# Side-chain changes in a minibinder against a bacterial acetyltransferase

The target was a bacterial acetyltransferase family protein.

Target sequence: MWKLDIDQDTQLKLLELKDAEMLFALVDSCRPYLRQWLPWIDATQTVDNSRQFIEFGLQKFAANNGLEAGIWYKGQLAGVIGLHYIDRTNKKTSIGYWLAEPFQGYGLMTKACRALISYVFEQLQLNRVEIRVAVDNGKSRAIPERLGFVNEGVVREVEWLYDHFVDHIVYGMLAKEWA

Starting binder sequence: HLTVRQRRRIAEQYERLARRVLAEVDDPNLERLFRIFRRRLDAFDRALARAEGDEPSAALARAYDRVVDAFFRFMDEYFRRYVGGYGFSDFDED

The two are predicted to dock like this:
């Protein structure tokens, strides 16, 4: 099964159907926190919703068009990171991620993003990685900024988030820029 | 190493699934993404009509890749808005 070992305590592992109950429980335990920026929290009402997400991720992986991985810290599922799509014509992808509230403060998302970006450039040999973040989500923006991504501009009112529109910043990284 | 027949079967499965999604939700963004998928599928269908044997030409393989890309962009949007998935969230730093 697809896995990236980051360090002694931290791995990225392809989400499997057996993870559905744990994934749902993680989301359910952090709803107010995750709801601040994730538009799908209210729609995730049962384990079946999380199972469908995992099934979709496995289909993307089998088609070589993306992946959905759990971030595992000390044997516990801490969050999700994945490739939304793989555009083989233009050799690019987009990373999305979230981390559950109890697992913050350990540097997990920076480590996860670094490992996945290296995989994308080194193993998949793509040319470009995008990260899109809501303008006001300062903590999430810190990740691409810390990793040296270029701020490529604002896409205004691009997402309806429950009761208001949010702007996104598009961050880009090129293979030749990744060290 | 997908054959022509395997690519055809997968594309047919993708169209059926995308149509089931559209039957369940009324979303102009998904309708727009489906139209892109439909156009690429039409181009792939034309490549299928010209195929001889089960070994794909480069053109057929490229047309198929464009169908797959459009399908997964459509499904990613559906999951992000209606089922559950991922996006960007707050998290603490080291």

All structures and effects on binding described here were computed predictions, not measurements.

## Trial 1: M75L

Predicted affinity after M75L stood below that of the starting design, which remained the baseline. M75, in the binder's third helix, had rested against target F56, and the leucine variant could not be placed reliably on the target. Leucine is also hydrophobic, so shape was the likely problem: the flexible, unbranched methionine may have fitted the aromatic ring better.

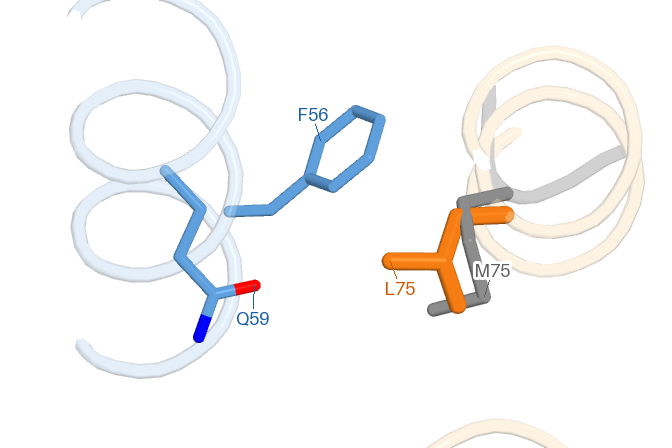
M75L beside target F56 and Q59, with the old side chain in gray, the new one in orange and target residues in blue. Only one of the repeated predictions is pictured each time, with dashes for its possible hydrogen bonds; only those that persist from model to model count as bonds in the text.

## Trial 2: F79H/D92E

F79H/D92E brought a decline in predicted affinity. Binder F79, on helix 3, had lain against target Q52, F53 and F56, while D92, in the binder's C-terminal tail, touched target G105 and hydrogen-bonded through its backbone to target Q104. The variant had no dependable binding mode. A smaller, more polar histidine plausibly suited the aromatic patch less well, although D92E may have contributed.

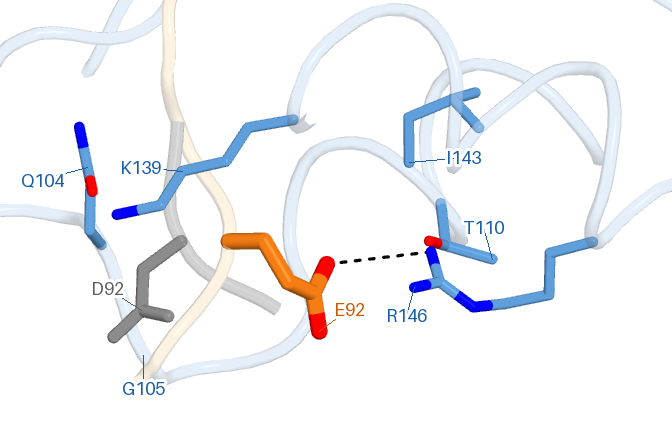
D92E with target Q104, G105, K139 and R146.

## Trial 3: V83Y/G84Y

V83Y/G84Y was modelled as probably looser than the baseline. At the end of helix 3, binder V83 had contacted target Q52 and made a backbone hydrogen bond to target T44. Binder G84 only grazed target W40, T44 and F53. The variant's placement was uncertain, but two large rings may have been too much where the helix gave way to the tail.

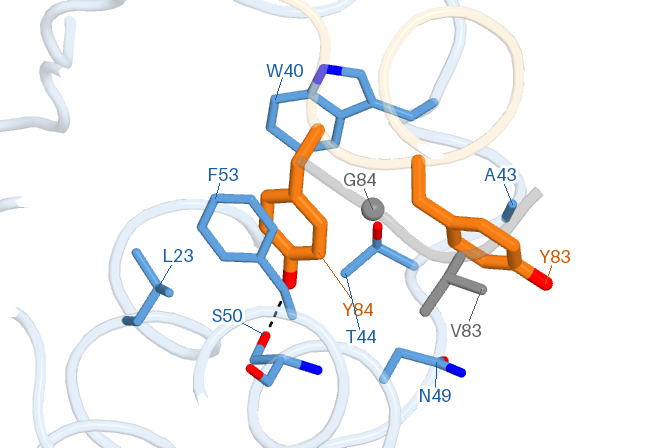
V83Y/G84Y among target W40, T44, N49 and F53.

## Trial 4: R81W/G85Y

With R81W/G85Y, predicted binding got far worse. Binder R81, on helix 3, had made only glancing contact with target P39 and A43, whereas the backbone of binder G85 hydrogen-bonded to target W40. No convincing complex emerged. Glycine allows close approaches and unusual backbone angles, so its loss from the tail was a reasonable suspect, though inseparable from the added tryptophan.

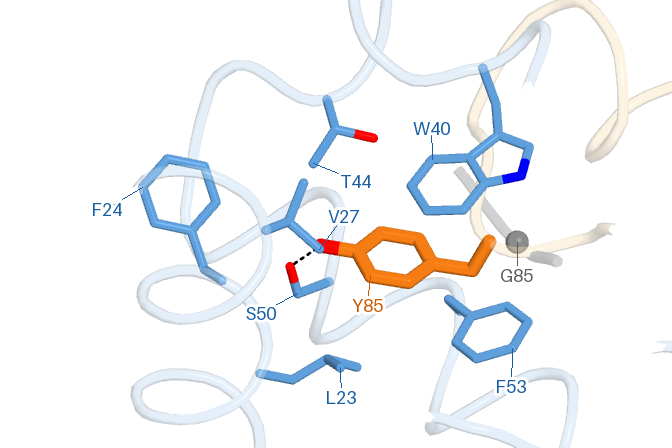
G85Y with target F24, W40, T44 and F53.

## Trial 5: R81A/V83L

Computed affinity after R81A/V83L stood about level with the baseline, and neither mutation was kept. Binder A81 still brushed target P39. L83 lost the backbone hydrogen bond to target T44 and only skimmed target W40, N49 and Q52, while binder V68 lost contact with target N65. These contacts apparently mattered little here, unless the two mutations offset each other.

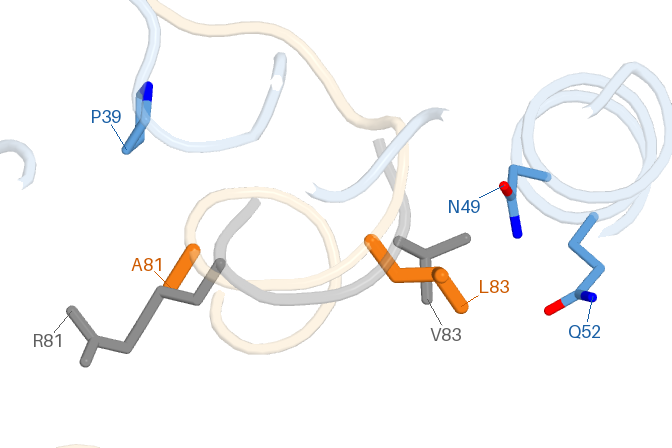
R81A/V83L near target P39, N49 and Q52.

## Trial 6: L17Q/D69N

L17Q/D69N gave an improvement in predicted affinity and became the baseline. On binder helix 1, L17 had made no lasting target contact, but Q17 hydrogen-bonded to target Q59. On helix 3, D69 had sat close to another negative charge, target D87; the neutral N69 had no regular partner.

Elsewhere, binder D76 was no longer close to the like-charged target E68, and binder V68 lost contact with target N65. Both the new hydrogen bond and reduced repulsion could have helped.

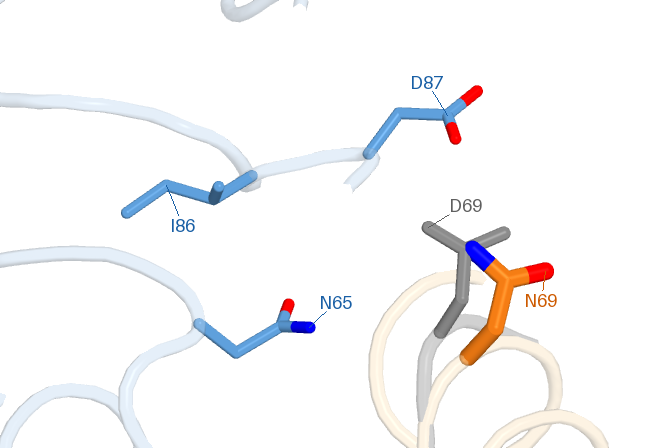
D69N beside target N65, I86 and D87.

## Trial 7: F79Y/V83P

The prediction for F79Y/V83P was probably looser binding than the new baseline. Binder Y79 retained the contacts with target Q52, F53 and F56 and added a hydrogen bond to the Q52 backbone. Binder position 83 traded target Q52 for N49, and binder Y86 and F88 gained contacts with target H84.

Those gains did not explain the decline. Proline may have strained the end of the helix, or the tyrosine hydroxyl may have been costly to bury.

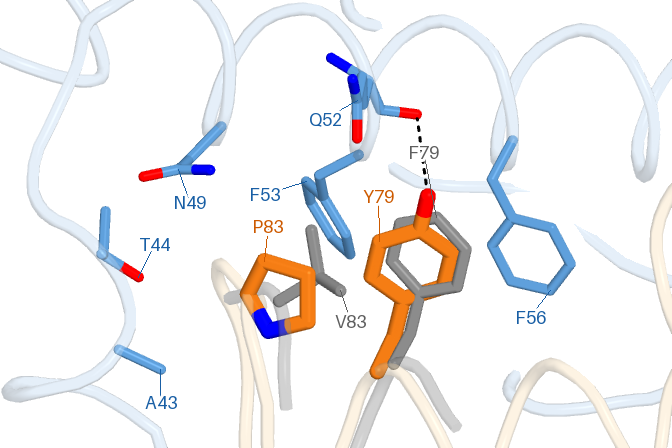
F79Y/V83P with target N49, Q52, F53 and F56.

## Trial 8: G85L/F88D

When it came to G85L/F88D, modelled binding got worse. In the binder's tail, L85 kept the backbone hydrogen bond to target W40 and added contact with target F53. Binder F88 had leaned on target R132 and H168; D88 kept only R132, without forming a salt bridge. The binder also shifted on the target. An uncompensated charge or the loss of glycine's flexibility could each have been responsible.

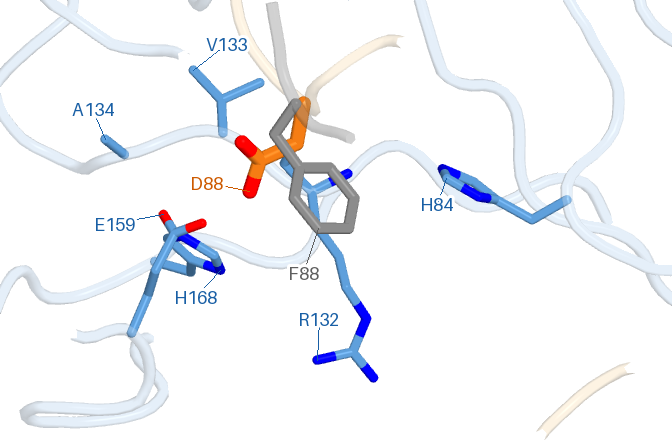
F88D near target H84, R132, E159 and H168.

## Trial 9: F71E/E93G

Expected affinity after F71E/E93G fell far below the baseline. Binder F71, on helix 3, had rested on target Q59. In the tail, E93 had nestled against target G107, L108, M109 and I143, hydrogen-bonding to the target backbone from L108 to T110 and to the T110 side chain. The variant found no well-defined position. Glycine could not supply those side-chain bonds, and a charge at 71 may have disturbed the helix's packing.

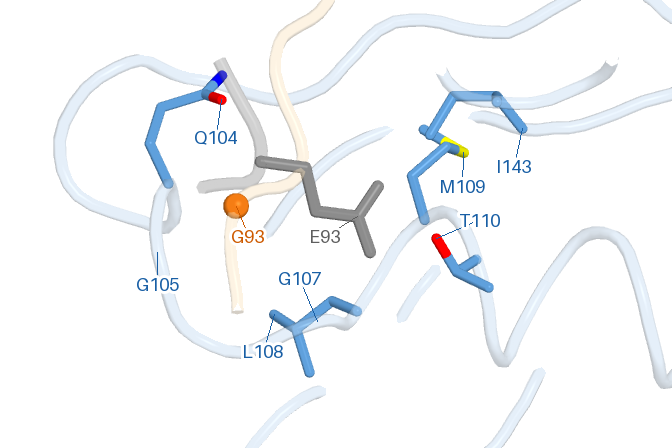
E93G with target G107, L108, M109 and T110.

## Trial 10: D76N/E93D

D76N/E93D registered a predicted improvement, and both mutations were carried forward. Binder D76, on helix 3, had hydrogen-bonded to target H84. N76 bonded to the H84 backbone and to target K60, and also lay against target F56. An amide can both donate and accept hydrogen bonds, which may have suited this partly aromatic site.

Binder D93 kept none of the glutamate's contacts around target G107 to T110, suggesting that this anchorage was dispensable. N76 looked the likelier contributor, but was never tested alone.

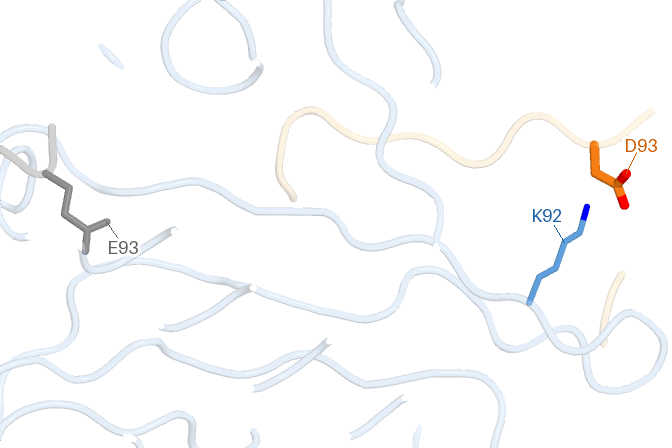
E93D near target K92, with the old binder laid onto the new pose.

## Trial 11: N29R/F88A

N29R/F88A was computed to be probably tighter and became the baseline. Position 29, on binder helix 2, had no persistent target contact before or after. Binder A88 preserved the backbone-to-backbone hydrogen bond that F88 had made with target Y97, which needed no ring. The binder shifted, perhaps because a smaller side chain let the tail settle differently, but the contacts themselves left the gain unexplained.

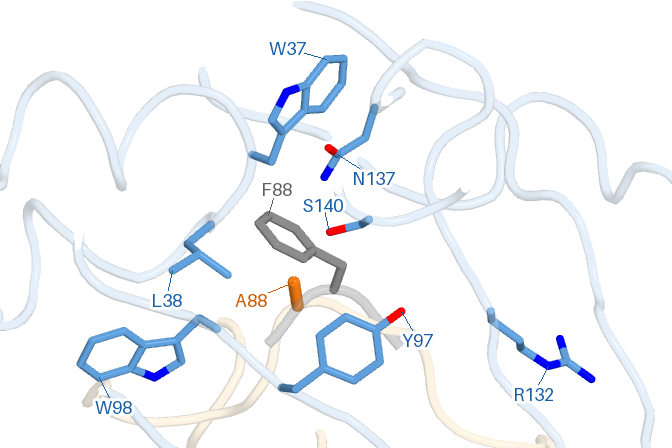
F88A among target L38, Y97, W98 and R132.

## Trial 12: Y14S/N76R

With Y14S/N76R, predicted binding got much worse. Binder Y14, on helix 1, had only lightly touched target Q59 and A63, whereas N76 engaged target F56, K60 and the H84 backbone. The variant could not be positioned with confidence. A long, positive arginine beside target K60 was plausibly a poor replacement for a compact amide, though removing the tyrosine could also have loosened the binder's fold.

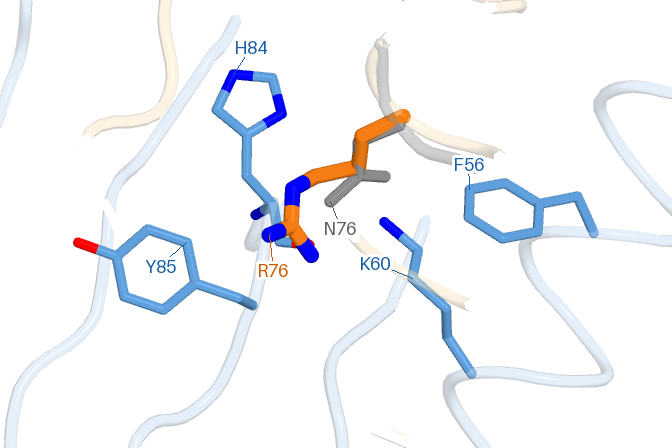
N76R with target F56, K60, H84 and Y85.

## Trial 13: R80A/D90R

Modelled affinity after R80A/D90R stood far below the baseline. Binder R80, on helix 3, had lain along target P39 and formed a salt bridge with target E159; alanine lost both and merely grazed target W40. In the tail, D90 had contacted target R132, which R90 scarcely reached.

The hydrogen bonds from binder R81 and A88 to the backbones of target W160 and Y97, respectively, also disappeared. Both mutations probably spoiled the charge match, one removing an attraction and the other inviting repulsion.

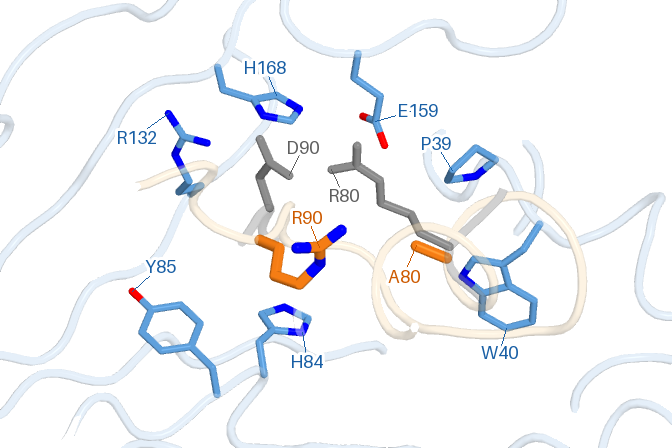
R80A/D90R with target P39, W40, R132 and E159.

## Trial 14: M75Q/D92V

M75Q/D92V produced a decline in computed affinity. Binder Q75 still touched target F56, but offered the ring a polar amide in place of methionine's thioether. Binder D92, which by now lay against target Y85 and formed a salt bridge with target K92, lost both interactions as valine. Binder V83 also lost contact with target Q52. Poorer hydrophobic packing and the missing charge pair were both credible causes.

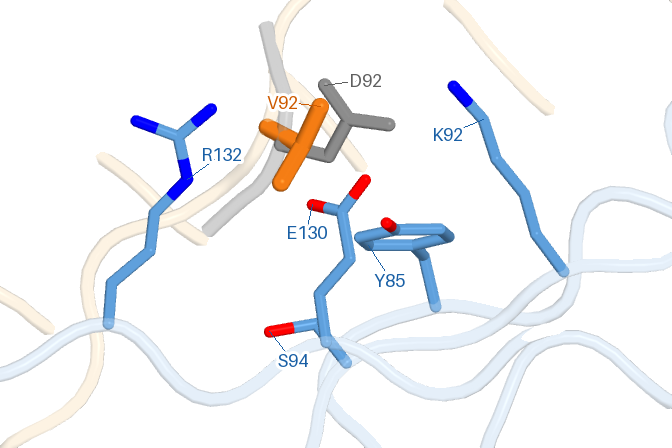
D92V near target Y85, K92 and S94.

## Trial 15: M75F/D92E

M75F/D92E came out as probably looser than the baseline in the prediction. Binder F75 maintained contact with target F56. E92 left target Y85 and K92 for target Q104, to which its backbone hydrogen-bonded, and binder A88 lost its bond to target Y97. Keeping the charge thus did not preserve the tail's arrangement, and the bulkier ring at 75 may also have fitted less well.

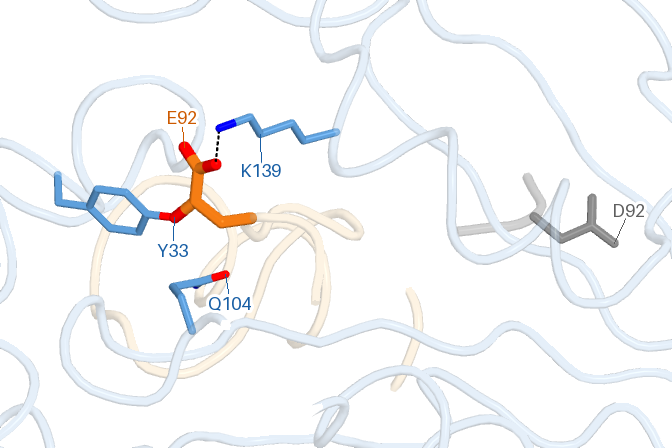
D92E with target Y33, Q104 and K139, the old binder laid onto the new pose.

## Trial 16: Y86L

As for Y86L, predicted binding got better, and the mutation joined the baseline. In the binder's tail, Y86 had both touched and hydrogen-bonded to target H84. Leucine gave up that bond, kept the H84 contact and the backbone hydrogen bond to target W40, and added contact with target F53. This lone substitution suggested that a compact hydrophobic fit was worth more here than the tyrosine hydroxyl.

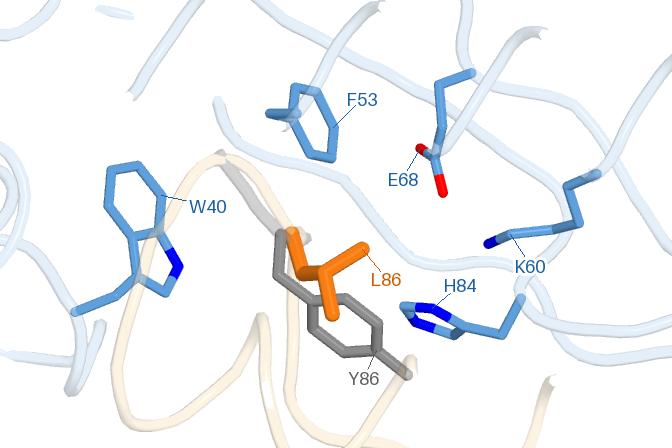
Y86L among target W40, F53, E68 and H84.

## Trial 17: F71A/F91W

Predicted affinity after F71A/F91W stood far below the baseline. Binder F71 had only brushed target Q59, and F91, in the tail, had rested on target V158. Neither replacement held a stable target contact. Tryptophan may have been too large for the V158 surface. F71's slight contact could hardly explain such a drop, but its ring may have supported the binder's own helices.

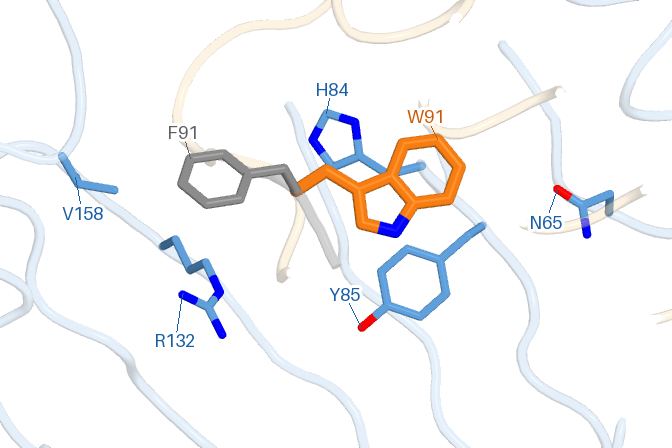
F91W with target H84, Y85, R132 and V158.

## The best design and what the predictions favored

The best design was the baseline from trial 16, carrying L17Q/N29R/D69N/D76N/Y86L/F88A/E93D. Its predicted binding was far better than that of the start, and its interface was modelled with confidence.

Final binder sequence: HLTVRQRRRIAEQYERQARRVLAEVDDPRLERLFRIFRRRLDAFDRALARAEGDEPSAALARAYDRVVNAFFRFMNEYFRRYVGGLGASDFDDD

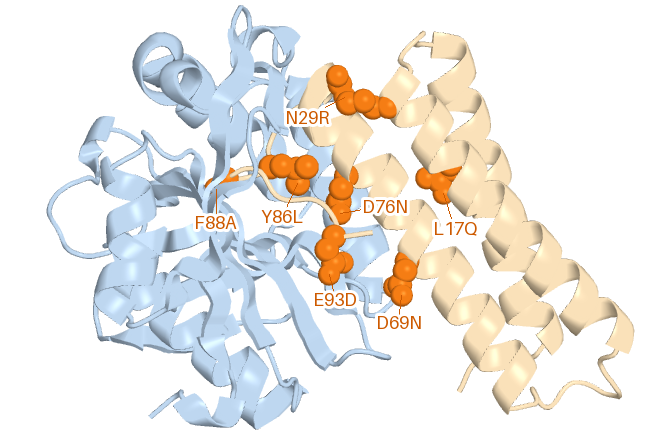
The whole final complex, with the target in pale blue, the binder in pale orange and side chains that differ from the start as orange spheres.

The predictions favored a hydrophobic face on binder helix 3, with F72, M75 and F79 gathered around target F56 and F79 also reaching target F53. Every variant that replaced M75 or F79 fared worse, although only M75L was tested alone. Around this face, the preferred design used neutral amides: binder Q17, N69 and N76 ultimately hydrogen-bonded to target Q59, N65 and K60, respectively, with N76 also holding the target H84 backbone. Charges had opposite partners, binder R80 and R81 pairing with target E159 and binder D90 with target R132, despite nearby target E130.

In the binder's tail, the favored residues were glycine at 85, leucine at 86 against target F53 and H84, alanine at 88 bonding through its backbone, and phenylalanine at 91 against target V158. The tail changed partners between models, so its exact contacts deserved less trust than the helical face.

Mostly on the evidence of paired mutations, the predictions argued against bulky residues at binder positions 84 and 85, proline or tyrosine at 83, arginine at 76 or 90, and giving up F71, R80 or D92.